Mutating a nanobody against ribosomal protein L27

The starting design was a nanobody that sat against 60S ribosomal protein L27, using all three of its CDR loops and part of its framework. Every structure and binding effect described here was predicted by computation, and none was measured in a laboratory.

Target sequence: MVKFIKAGKVVVILQGRYAGKKAVVVRNHDEGTKDRPYGYAVVAGVERSPLKVTKSMGKKKVAKRSKVKPFVKIVNYNHMMPTRYALELEQIKGTISAETFKEPTQRVDSKKVIKKLFEERYQTGKNKWFFSKLRF

Starting design: QWQLVESGGGLVQAGGSLRLSCTASGFTFPILIMGWYRQTAGNEREWVALIRRGGDPFYADSVKGRFTISRDNAKNTVYLQMNSLKPEDTAVYYCTALVQLSRDRARNYWGQGTPVTVSS

Residues are numbered sequentially along each chain, not by an antibody scheme. The binder's I33, L50, R52 and F58 gathered around the target's M81, and its D56 formed a salt bridge with the target's R84. Binder residues P30, L32 and R53 lay against F136, the target's last residue. In the framework, Y37, W47 and D61 reached the target's N78 or M1, while the backbone of D104 in CDR3 hydrogen bonded to the target's K21. Each new design was made from the best so far, called the incumbent.

The first design changed L to H at position 98 in CDR3, where leucine lightly brushed the target's V12, I13, L14, A19 and G20. Predicted binding was far weaker, and the starting design stayed. No reliable pose emerged, but such nonpolar surroundings probably suited leucine better than a polar ring.

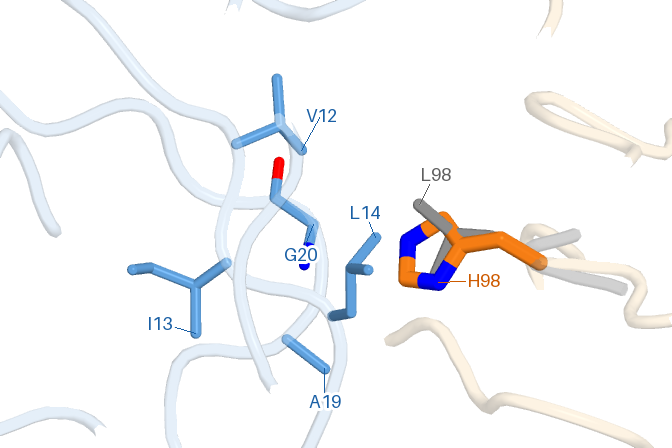
L to H at binder position 98, with the old side chain gray, the new one orange, and target residues V12, I13, L14, A19 and G20 blue. Each close-up shows one of several predicted models, with close polar atoms joined by dashes; the text goes by what most predictions agree on, which may be fewer bonds.

Next came Q to I at position 100, where the binder's glutamine only grazed the target's L134 and F136. This gave stronger predicted binding and became the incumbent. Isoleucine rested against the target's L134 and R135, suggesting that a hydrophobic side chain fitted this tail better. Elsewhere, new hydrogen bonds joined the binder's R45 to the target's N78, and its R103 to the target backbone at S49 and P50.

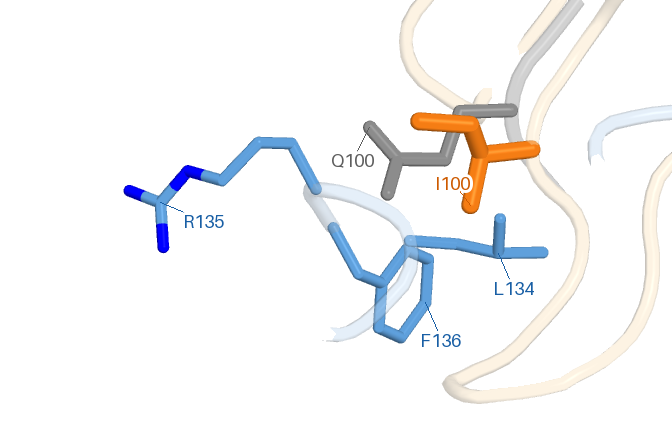
Q to I at position 100, beside the target's L134, R135 and F136.

In CDR2, F to V at position 58 replaced a ring that lay on the target's M81, P82 and T83. Predicted binding was stronger, so V58 was carried forward with I100. Valine kept the contacts with M81 and P82, while CDR3 lost some of its own. The contacts did not explain the gain, though a smaller residue may have fitted more easily.

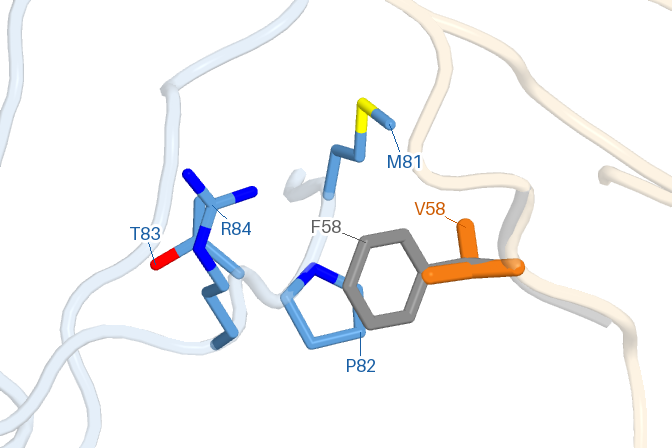
F to V at position 58, with the target's M81, P82, T83 and R84.

The following design combined V to Y at position 58 with I to Q at position 100. Valine had touched the target's M81 and P82, and isoleucine its L134 and R135. The pair made predicted binding far weaker and was dropped. The binder shifted, leaving tyrosine barely reaching the target's R84 and glutamine barely reaching its F136. Poorer packing at both patches was a likely cause, but the two effects could not be separated.

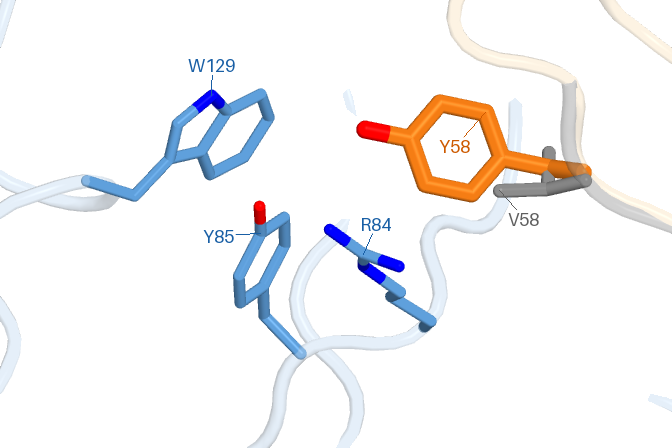
V to Y at position 58, with the old binder laid onto the new pose near the target's R84, Y85 and W129.

A to V at position 106 enlarged a CDR3 residue that just met the target's A19, G20 and L134. Predicted binding became far weaker, and alanine was retained. The variant could not be placed with confidence; perhaps the site had no room for a branched side chain.

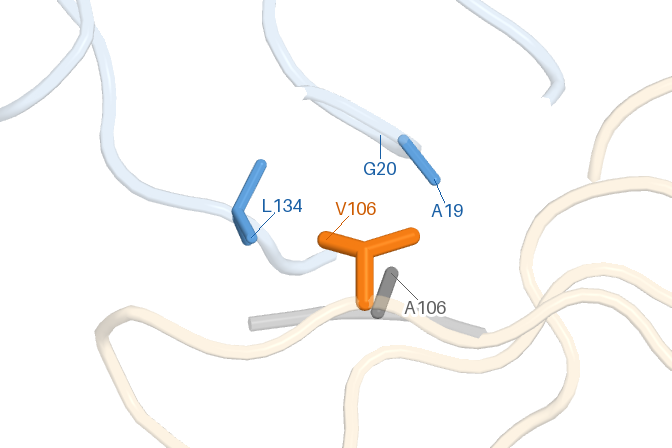
A to V at position 106, with the variant laid onto the earlier pose beside the target's A19, G20 and L134.

R to V at position 52 removed a binder arginine that leaned on the target's M81 and lay close to the like charge of its R84. The result was weaker predicted binding, so arginine stayed. Valine still touched M81, but the binder's W47 lost a hydrogen bond to the target's N78, and its I100 lost contact with the target's R135. The long side chain may have helped seat the binder enough to outweigh any repulsion.

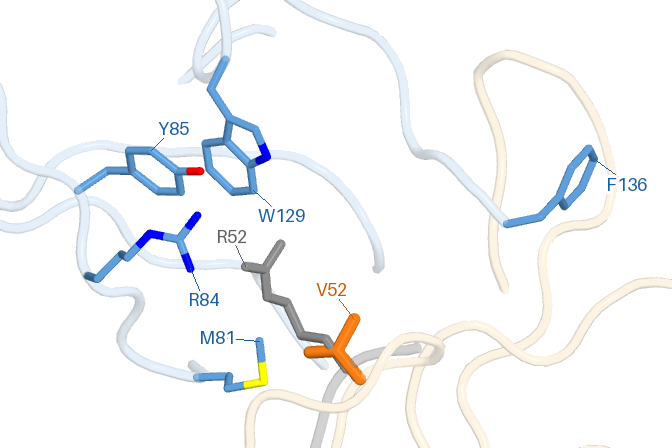
R to V at position 52, with target residues including M81 and R84.

Another binder residue resting on the target's M81 was changed next, by L to F at position 50. Predicted binding was about the same, and the incumbent stood. Phenylalanine reached the target's L14 as well as M81, and the binder's Y37 gained a hydrogen bond to the target's Q15. Added contacts evidently did not guarantee an advantage.

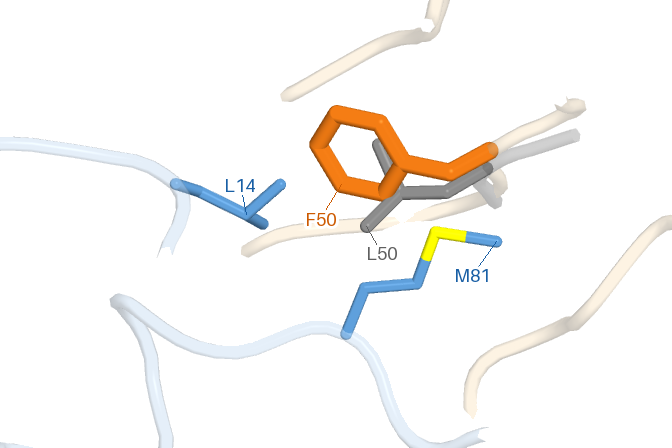
L to F at position 50, beside the target's L14 and M81.

L to W at position 50 put a different aromatic residue in place of the same leucine on M81. This time predicted binding was far weaker, and leucine again remained. There was no dependable pose to inspect. A plausible reading was that the space could take one ring but not tryptophan's fused pair.

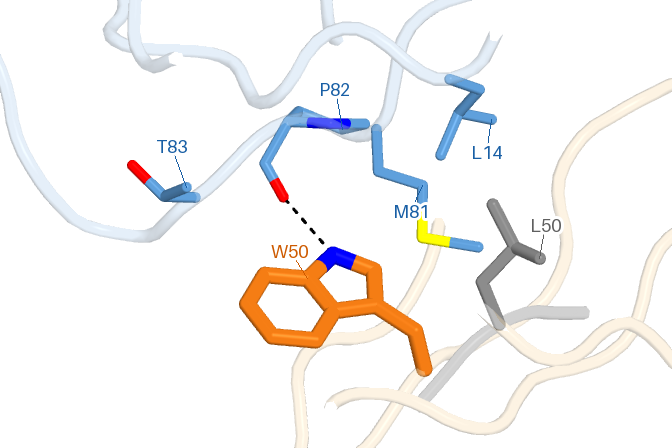
L to W at position 50, with the target's L14, M81, P82 and T83.

Two CDR3 mutations then came together: I to W at position 100 and N to L at position 108. Isoleucine had lain against the target's L134 and R135, while asparagine scarcely touched its L14. Predicted binding grew stronger, and both joined V58 in the new incumbent. Tryptophan spread across the target's G20, K133, L134 and F136, and leucine settled on its Q15. The binder's A106 also packed against the target's A19, and the backbone of its R103 hydrogen bonded to K133. The broad ring may have helped by bridging the G20 region and the tail, although neither mutation was tested alone.

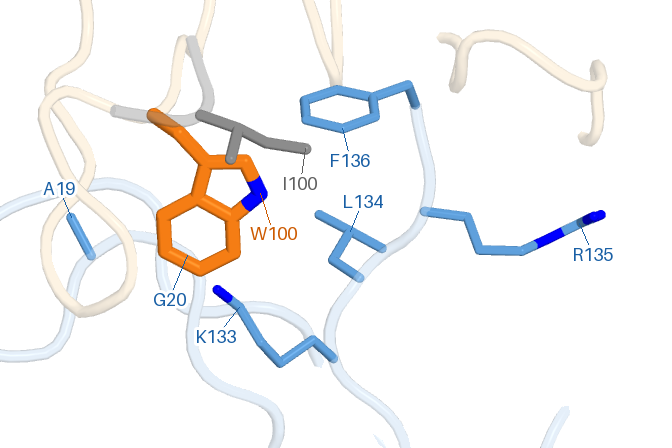
I to W at position 100, with the target's A19, G20 and K133 through F136.

In CDR2, R to S at position 53 was paired with D to S at position 56. Arginine had touched the target's F136, and aspartate had made the salt bridge to its R84. Predicted binding hardly moved, and neither mutation was kept. The binder's S53 still met F136, whereas S56 had no lasting contact. The salt bridge may have been worth little, or its loss may have been offset, since the binder's R52 no longer lay near R84 and its L32 and N73 gained contacts with the target's tail.

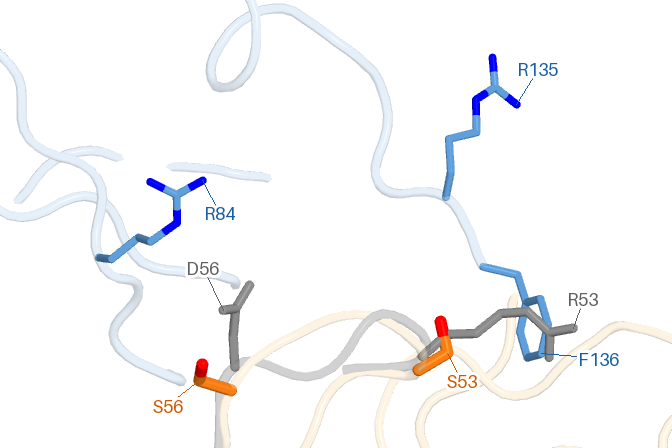
R to S at position 53 and D to S at position 56, with the target's R84, R135 and F136.

L to I at position 108 exchanged the binder leucine on the target's Q15 for its isomer. Far weaker predicted binding followed, and leucine stayed. Isoleucine found no consistent contact with the target. Because it branches closer to the backbone, shape probably mattered here more than hydrophobicity alone.

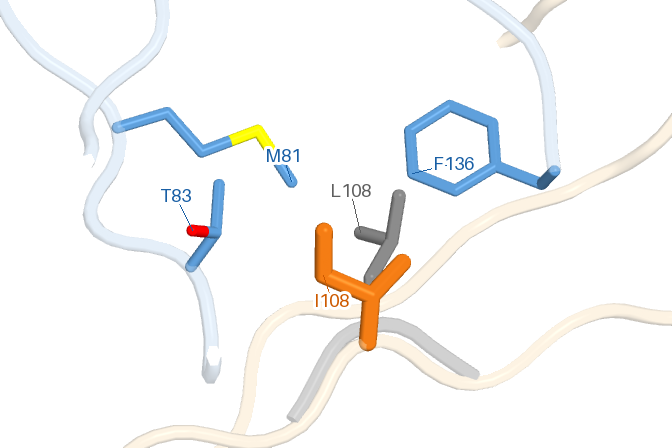
L to I at position 108, with the old binder laid onto the new pose near the target's M81, T83 and F136.

R to Y at position 53 returned to the binder arginine lying on the target's F136. Predicted binding was essentially unchanged, as was the incumbent. Tyrosine also lay on F136, and the binder's L32 added a contact with the target's R135. Position 53 seemed able to serve with quite different side chains.

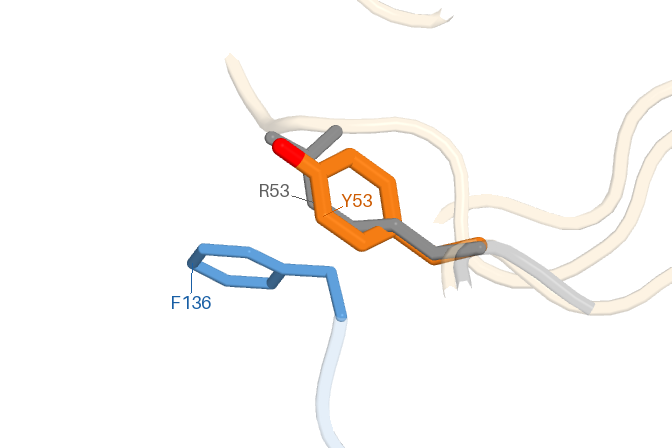
R to Y at position 53, beside the target's F136.

Another design joined R to V at position 53 with A to M at position 106, whose old residues touched the target's F136 and A19, respectively. It was discarded, with far weaker predicted binding and no trustworthy pose. Crowding at 106 was the likelier cause, given the earlier result with valine there and the tolerance at 53, but this design did not isolate it.

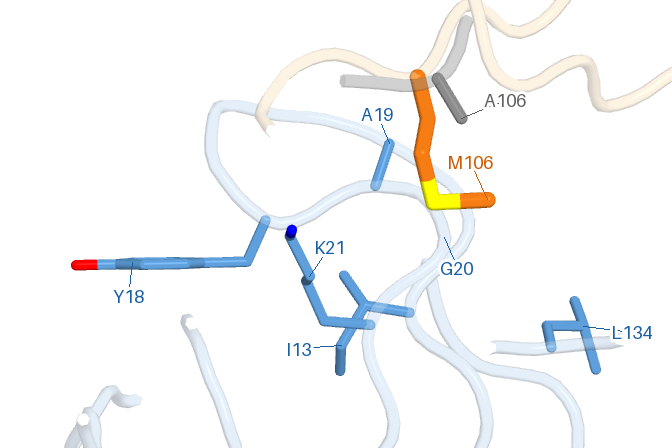
A to M at position 106, with the variant laid onto the earlier pose among target residues including A19, G20 and L134.

P to W at position 30, in CDR1, came with V to W at position 58. Proline had rested on the target's F136, and valine on its M81 and P82. Predicted binding was far weaker than the incumbent's, and both mutations were left behind. Yet the binder's W30 still touched F136, and its W58 met the target's F4, M81, P82 and T83, with a hydrogen bond to the P82 backbone. The target's K133 traded packing with the binder's W100 for a salt bridge with its D104. These contacts offered no clear explanation; bulk at either site, or the loss of proline's rigidity, could have contributed.

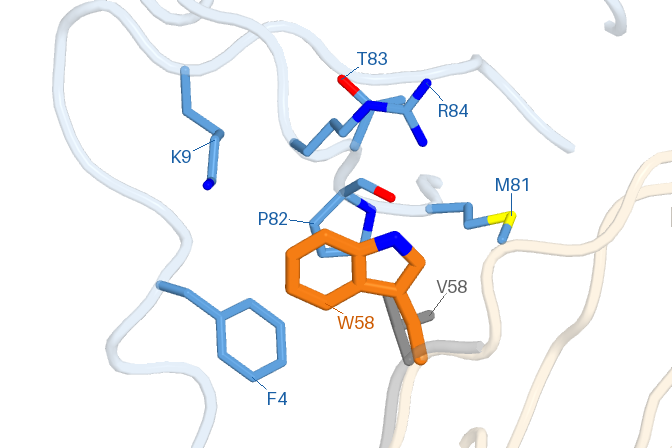
V to W at position 58, with target residues including F4, M81, P82 and T83.

R to Q at position 103 was tried alongside L to N at position 108. The arginine's backbone had hydrogen bonded to the target's K133, and leucine had lain on its Q15. Together they gave weaker predicted binding and were not adopted. Both contacts survived, but the binder's W100 lost touch with the target's G20. Leucine may have helped position CDR3, though either mutation could have been responsible.

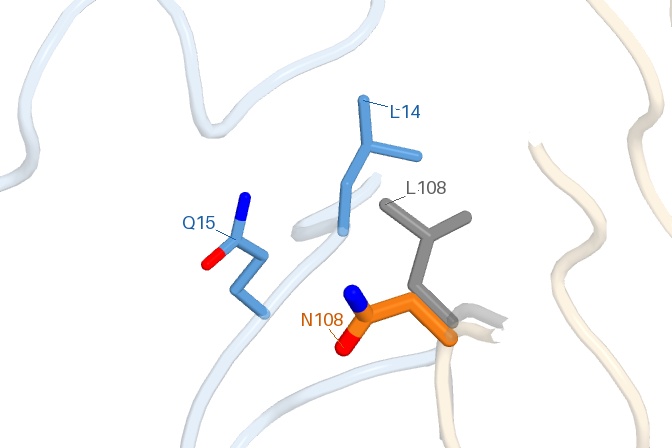
L to N at position 108, beside the target's L14 and Q15.

R to D at position 103 reversed the charge of the binder residue whose backbone bonded to the target's K133. Predicted binding held about level, and the incumbent remained. Aspartate kept that hydrogen bond, as might be expected of a backbone contact. This tolerance pointed toward position 108 as the source of the previous loss.

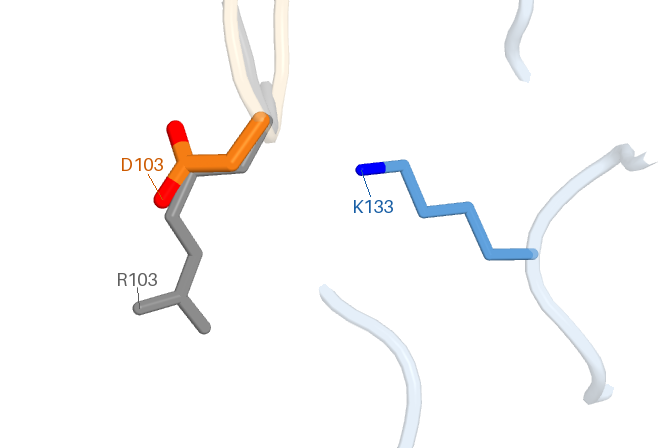
R to D at position 103, beside the target's K133.

The best design overall carried F to V at position 58, Q to W at position 100 and N to L at position 108. Its predicted binding was far stronger than that of the starting design, and its interface was modelled with confidence.

Final design: QWQLVESGGGLVQAGGSLRLSCTASGFTFPILIMGWYRQTAGNEREWVALIRRGGDPVYADSVKGRFTISRDNAKNTVYLQMNSLKPEDTAVYYCTALVWLSRDRARLYWGQGTPVTVSS

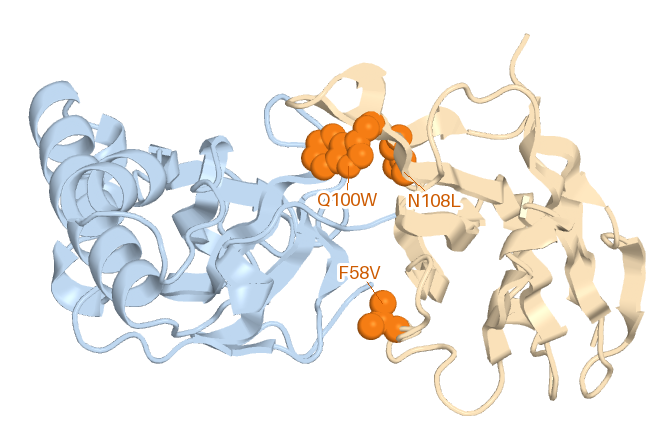
The whole final complex, with the target pale blue, the binder pale orange, and side chains that differ from the start as orange spheres.

For this target, the predictions favored closely fitted, mostly nonpolar packing on three patches. The target's tail, K133 to F136, took a broad aromatic residue at binder position 100, supported by P30 and L32. Its M81 and P82 patch took compact valine at 58, leucine or phenylalanine at 50, and arginine rather than valine at 52, with the binder's I33 and W47 alongside and framework hydrogen bonds to the target's N78. Its stretch from L14 to G20 took leucine at binder positions 98 and 108 and little alanine at 106. Binder positions 53 and 103 accepted varied chemistry, and the salt bridge from 56 appeared dispensable when 53 was also serine. The predictions argued against histidine at 98, tryptophan at 50, isoleucine at 108 and enlargement at 106, and, less certainly because other mutations came with them, against tyrosine or tryptophan at 58.